Reshaping a nanobody against Longitudinals lacking protein-like

The starting design was a nanobody of 121 residues, modelled against a helix and the following loop of Longitudinals lacking protein-like from Drosophila melanogaster. Every structure and outcome here was computed, and none was measured. Residues are numbered sequentially along each chain, not by an antibody scheme.

Target: MMSSDQQFFLKWNDFQTNMVTSFRHLRDEKSFTDVTLACEGQTCKAHKMVLSACSPYFKALLEENPSKHPIIILKDVSYIHLQAILEFMYAGEVNVSQEQLPAFLKTADRLKVKGLAETPSSIKREG

Starting design: EVKLVESGGGLVQPGGSLRLSCAASGRISLIFLMGWYRQTPGKQRDLVAGISYGGSTRYGDSVKGRFTISRDNTKNTVYLQMNSLKPEDTAVYYCAANVLDLEEGRSGEYWGQGTQVTVSS

In silico complex, binder last:
């Protein structure tokens, strides 16, 4: 009498890398984009889910203003910094010149970008 | 290499105050996040306070209103003013920072060795 409730663990080793690459490509192709960001007279398209996952600021704004395709106008944000912030949100990393770094970090702080405007460690806060 | 050194810990009576300091030294381009964490034996390390390059702050719920974090970017130093201390604030307090390293040209997370704070009569 042998009965086995055997289960097999299947793992996709490059899953995180594939997801990052895939979402970046979808943004660049403007596939399934559902939000437009505007500053300095320029626009770019993004995904609400990515913005909301990476920024409590965008999450709150998008939840308070449910629209199929909102346009968010970002006052006092430079377009070069917005592009860098979007790259950081989609890829988890970005290159920023030393000259631009202070203003970039202040912009990331205003937009509450996770990893740039929260605590130094991913250890969850109390409460 | 980047190093973080805490100071200001010690023994204090309930209701008392302490001010912790953490100085960062080494080949630092910029420190964009600094904070304090604490750990008691047998428990996980918890966030106490964090401060961003732009000055935005965040606090653990148990310390809101009693603790104040601040930073001096010219000295690469973060401070924690701890008022109205309670026995449950007894812990090892660790300084943490996210730093852009001049040598590597990339960010890294650094931790100090910790300073003991004991609140007891």
């Amino acid at each position: 009498m042998m009965s086995s409730d055997q289960q097999f663990f299947l793992k996709w080793n490059d899953f995180q890398t594939n997801m990052v690459t895939s979402f970046r490509h979808l943004r660049d192709e403007k596939s399934f984009t559902d939000v437009t960001l505007a500053c300095e007279g320029q626009t770019c398209k993004a995904h609400k889910m990515v913005l909301s996952a990476c920024s409590p600021y965008f999450k709150a704004l998008l939840e308070e203003n449910p629209s199929k395709h909102p346009i968010i106008i970002l006052k006092d944000v430079s377009y070069i910094h917005l592009q860098a912030i979007l790259e950081f949100m989609y890829a988890g990393e970005v290159n920023v010149s030393q000259e631009q770094l202070p203003a970039f970090l202040k912009t990331a702080d205003r937009l509450k970008v996770k990893g740039l405007a929260e605590t130094p460690s991913s250890i969850k806060r109390e409460g | 290499e980047v190093k973080l050194v805490e100071s200001g810990g010690g023994l204090v009576q309930p209701g008392g105050s302490l001010r912790l300091s953490c100085a960062a030294s080494g080949r630092i381009s910029l420190i964009f996040l600094m904070g304090w964490y604490r750990q008691t034996p047998g428990k996980q390390r918890d966030l106490v306070a964090g401060i961003s390059y732009g000055g935005s702050t965040r606090y653990g719920d148990s310390v809101k209103g009693r603790f104040t974090i601040s930073r001096d970017n010219t000295k690469n130093t973060v401070y924690l003013q701890m008022n109205s201390l309670k026995p449950e604030d007894t812990a090892v307090y660790y300084c943490a920072a996210n730093v852009l390293d001049l040598e590597e040209g990339r960010s890294g997370e650094y931790w100090g060795q910790g300073t003991q704070v004991t609140v007891s009569s």

The binder's Leu30, Phe32, Tyr53 and Leu100 lay along the target helix, around Leu101 and Leu105, while its Ser52 and Ser56 hydrogen-bonded to target Asp109. Binder Leu33, Tyr37, Ala96 and Asn98 gathered around Pro120 in the target loop. Each mutant was made from the running best, initially this design.

Predicted affinity fell sharply after L33H/G50Y/G54Y, and the binder could not be placed reliably. Its Leu33 had rested on target Leu116, Ala117, Glu118 and Pro120, while the glycines grazed target Thr119 and Asp109. Lost hydrophobic packing or crowding by the tyrosines may have been responsible.

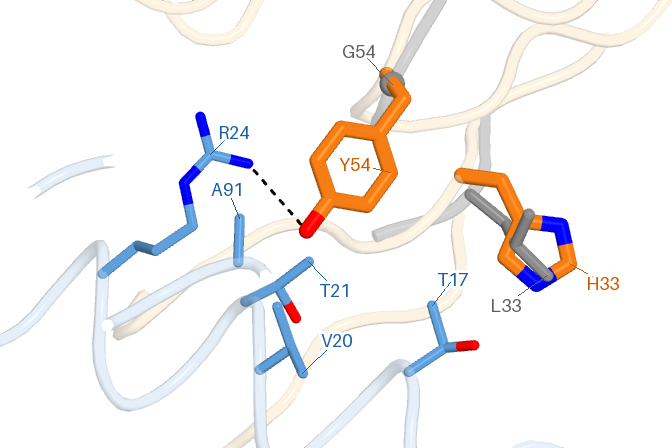
L33H and G54Y, with the old binder laid onto the new pose, showing old side chains in gray, new ones in orange and target Thr17, Val20, Thr21, Arg24 and Ala91 in blue. Dashes in these pictures mark polar contacts in a single prediction; the text follows the consensus of the predictions, so the two can differ.

Against the running best, E103D was predicted to bind more strongly, and it was carried forward. The swap shortened an acidic side chain in CDR3, the third binding loop. Neither version touched the target steadily, and binder Tyr37 lost its hydrogen bond to target Thr119, so the contacts did not explain the gain.

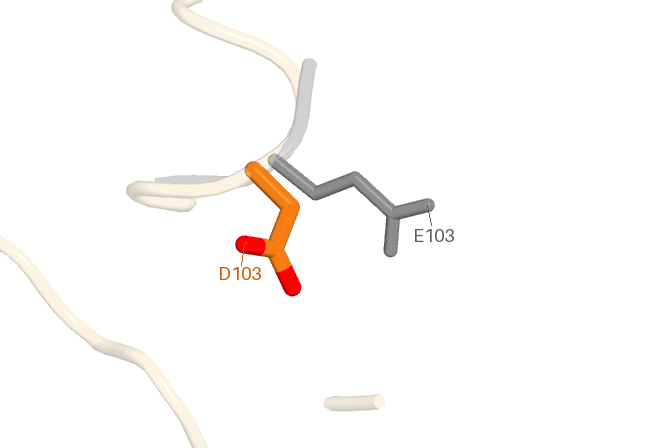
E103D, with no target residue near enough to draw.

Modelling F32P/D101T/L102E suggested far poorer binding, with no dependable pose. Binder Phe32 in CDR1 had covered target Leu105 and Leu116, whereas the two CDR3 residues had made little contact. Proline removes the aromatic ring and constrains the backbone, making it a plausible but unproven cause.

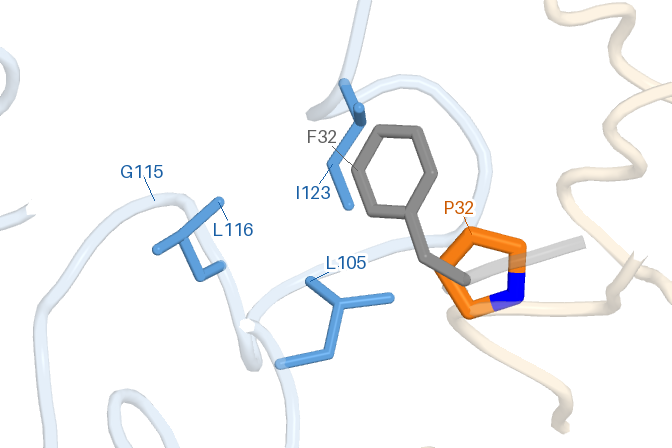
F32P with target Leu105, Gly115, Leu116 and Ile123.

Computed affinity decreased following S56Y. In CDR2, the serine's hydrogen bond to target Asp109 gave way to simple packing by tyrosine, and binder Trp111 lost contact with target Ile123. Tyrosine probably held its hydroxyl too far out to serve the same carboxylate.

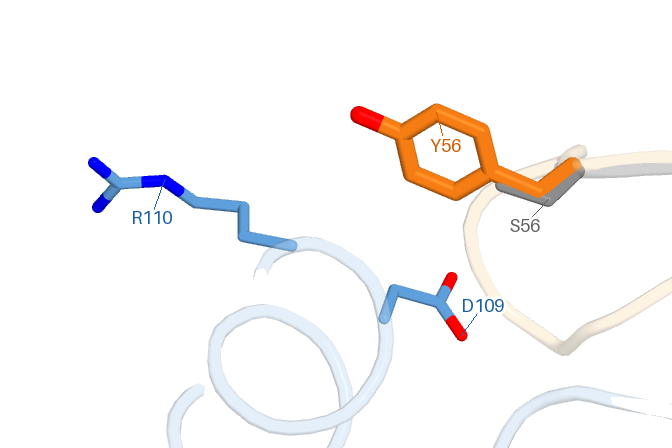
S56Y with target Asp109 and Arg110.

S29L/S52A was probably weaker than the running best in the prediction. Binder Leu29 reached target Gln98, but Ala52 could only rest against target Asp109, where serine had formed a hydrogen bond. Binder Tyr37 and Trp111 also stopped packing against target Ser121, leaving the cause uncertain.

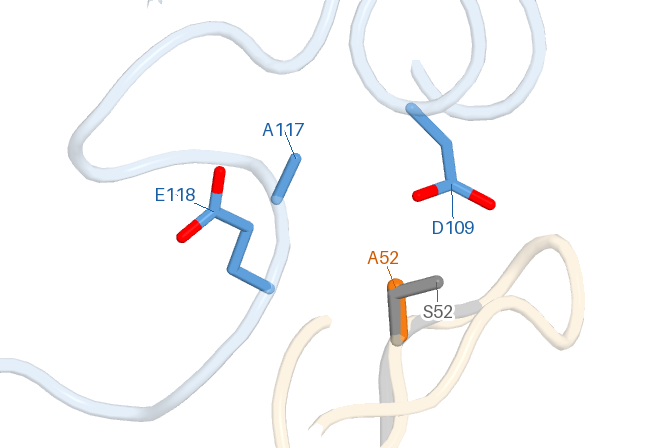
S52A with target Asp109, Ala117 and Glu118.

The calculation for E109T pointed to much poorer binding and gave no trustworthy placement. The binder's Glu109, in CDR3, had lain against target Ser121. That modest contact hardly explained so large a loss, although a shorter, branched, uncharged residue might have altered the loop's shape.

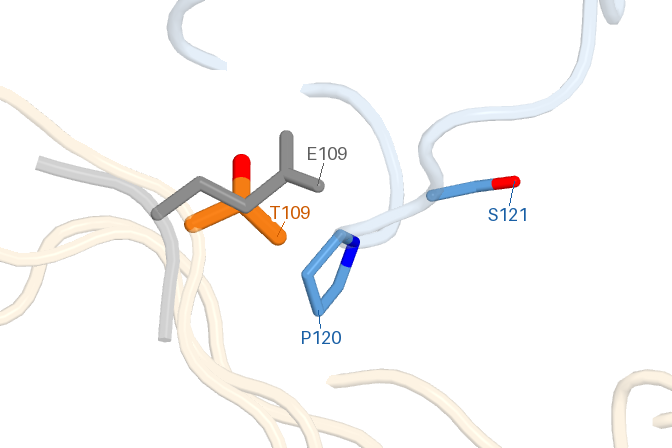
E109T with target Pro120 and Ser121.

Expected affinity dropped after G35Y/G54H/E109Q. Binder Tyr35 hydrogen-bonded to target Glu118, and binder His54 to the backbone of target Pro102 and Lys106. However, the pose shifted: binder Gln109 made no lasting contact, Leu33 left target Thr119 and Pro120, and Tyr37 lost its bond to the target's Ser121 backbone. The new bonds apparently did not repay the disturbed hold on the loop.

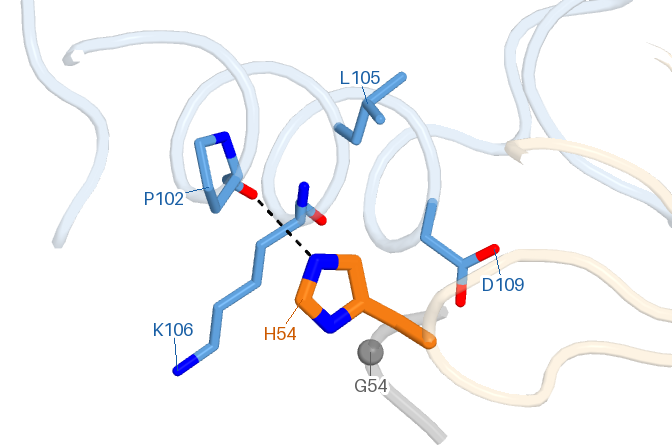
G54H with target Pro102, Leu105, Lys106 and Asp109.

S29L alone was predicted to be about equivalent to the running best. This CDR1 serine had only skimmed target Gln98 and Leu101, and leucine settled against Gln98. A hydrophobic group probably gained little from that polar partner, and binder Tyr53 meanwhile lost contact with target Pro102. The swap was not kept.

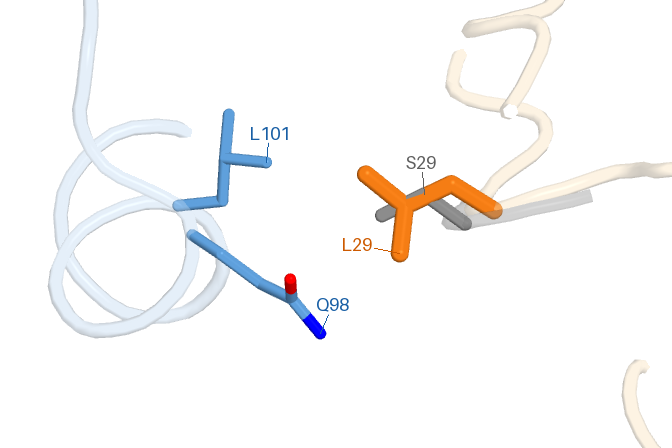
S29L with target Gln98 and Leu101.

Modelling L30I/F32Y suggested better binding, and this mutant became the running best. Where binder Leu30 had met target Leu105, isoleucine also reached Leu101 and Pro102. Binder Tyr32 preserved the aromatic contact with target Leu105 and Leu116. Broader coverage of the helix's hydrophobic face was a likely explanation, though neither swap was tested alone.

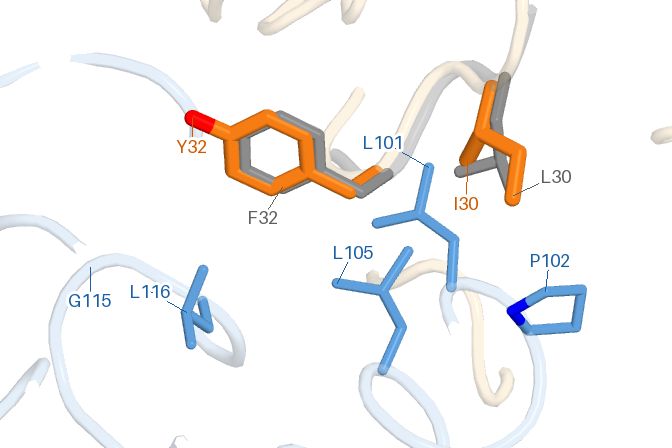
L30I and F32Y with target Leu101, Pro102, Leu105 and Leu116.

Predicted affinity decreased steeply following S29R/S56T/N98L, and no reliable pose emerged. Binder Asn98 had hydrogen-bonded to the backbone of target Pro120, which a leucine side chain cannot do. Threonine added a methyl group where serine had bonded to target Asp109, and arginine brought bulk and charge to the rim. Any of these could have contributed.

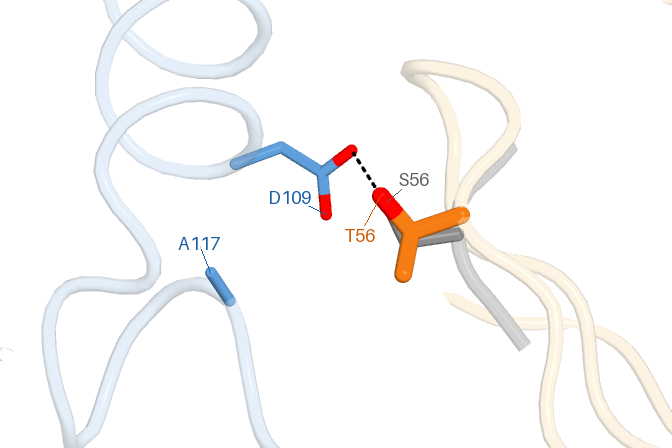
S56T with target Asp109 and Ala117.

Compared with the running best, S52A was computed to bind about equally well, and it was not retained. Alanine gave up the hydrogen bond to target Asp109 but stayed against target Ala117. The backbone of binder Ser56 gained a bond to that aspartate, perhaps compensating for the missing hydroxyl.

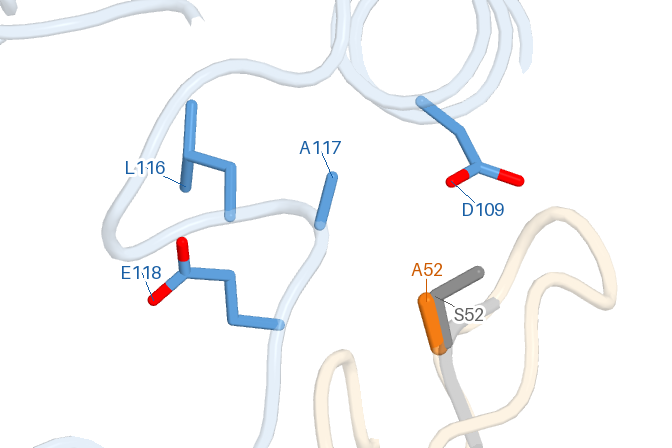
S52A with target Asp109, Leu116, Ala117 and Glu118.

The calculation for S29L/S52A/D101L indicated poorer binding. Binder Leu29 met target Gln98, Ala52 stayed on target Ala117, and the new CDR3 leucine found no steady partner. Binder Ile30 lost its packing against target Leu101 and Pro102, as did binder Asn98 against target Pro120, which may have outweighed the added contacts.

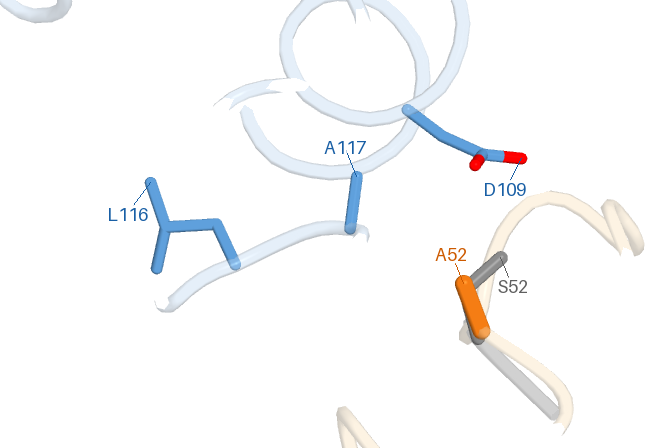
S52A with target Asp109, Leu116 and Ala117.

Modelled affinity decreased slightly when S29L was repeated in the design carrying L30I/F32Y. Leucine now touched both target Gln98 and Leu101, but binder Ile30 lost target Pro102. The neighbouring binder side chains may have competed for room on the helix.

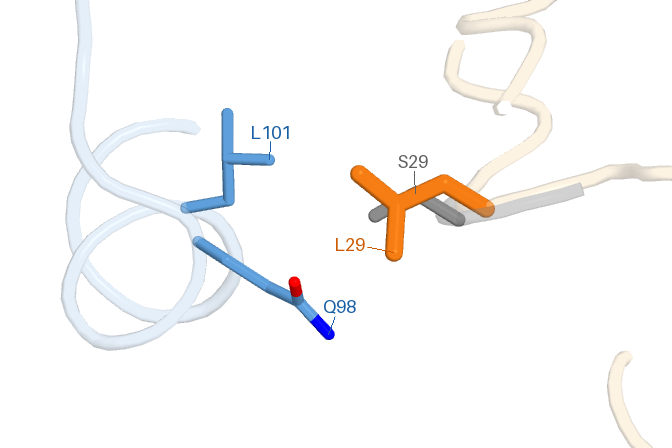
S29L beside target Gln98 and Leu101.

I31V/S52A/R58N was predicted to be stronger than the running best and replaced it. Binder position 31 had no persistent contact before or after. Ala52 nestled against target Asp109 and Ala117, and the backbones of binder Gly55 and Ser56 gained hydrogen bonds to the aspartate. Binder Asn58 only brushed target Glu118 and Thr119, giving up arginine's packing on the latter. Since S52A alone had been neutral, the gain presumably needed at least one companion swap, perhaps to settle CDR2 around the carboxylate.

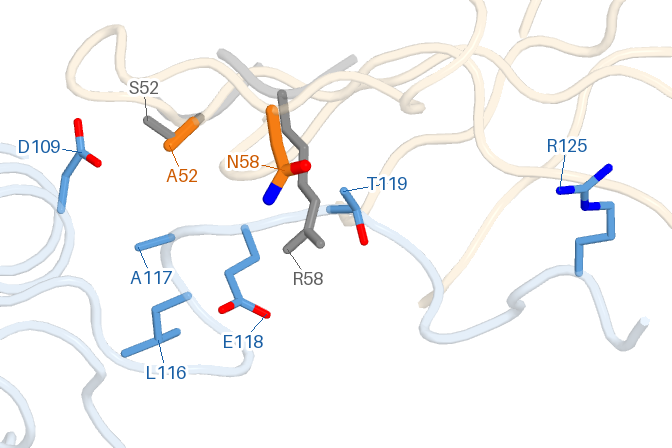
S52A and R58N with target Asp109, Ala117, Glu118 and Thr119.

Modelling S29A suggested essentially unchanged binding, so serine stayed. Alanine scarcely reached target Gln98, consistent with a peripheral position that needed no hydroxyl. Binder Tyr37 exchanged contacts along the target loop without evident benefit.

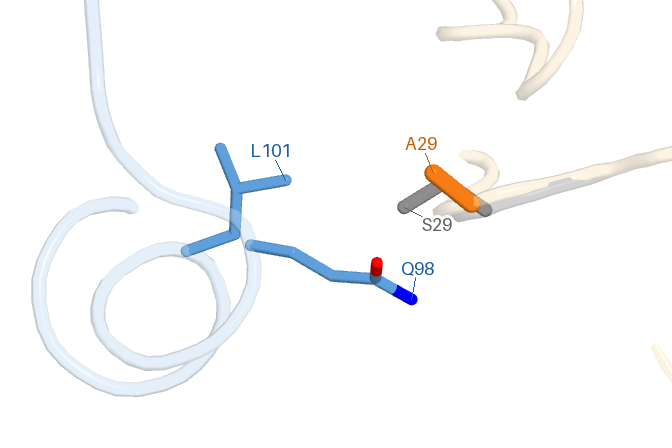
S29A with target Gln98 and Leu101.

The overall best design therefore carried L30I/I31V/F32Y/S52A/R58N/E103D. It was predicted to bind far better than the start, with moderate confidence in the modelled interface.

Final design: EVKLVESGGGLVQPGGSLRLSCAASGRISIVYLMGWYRQTPGKQRDLVAGIAYGGSTNYGDSVKGRFTISRDNTKNTVYLQMNSLKPEDTAVYYCAANVLDLDEGRSGEYWGQGTQVTVSS

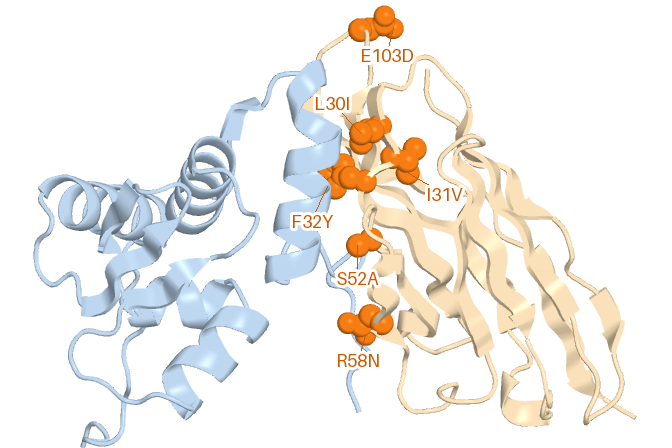
The final complex, with the target pale blue, the binder pale orange and the side chains that differ from the start as orange spheres.

For this target, the predictions favored hydrophobic and aromatic cover over its Leu101, Pro102, Leu105 and Leu116, supplied by binder Ile30, Tyr32, Tyr53 and Leu100. At target Asp109 they favored a compact CDR2 turn, with Gly54, Gly55 and Ser56 offering backbone hydrogen bonds, Ser56 adding its hydroxyl, and a small residue at position 52. Around target Pro120 and Ser121, the best design kept the nonpolar packing of binder Leu33, Ala96 and Trp111, together with hydrogen bonds from Tyr37 and Asn98 to the target backbone. Binder Asp103 and Glu109 were also preferred, for reasons the contacts left unclear.

The predictions disfavored tyrosine at binder position 56 and threonine at 109, and offered no reward for enlarging position 29. Mutants that put bulky residues in place of binder glycines 35, 50 or 54, proline at 32, histidine at 33 or leucine at 98 also fared poorly, although those swaps were only tried in combination.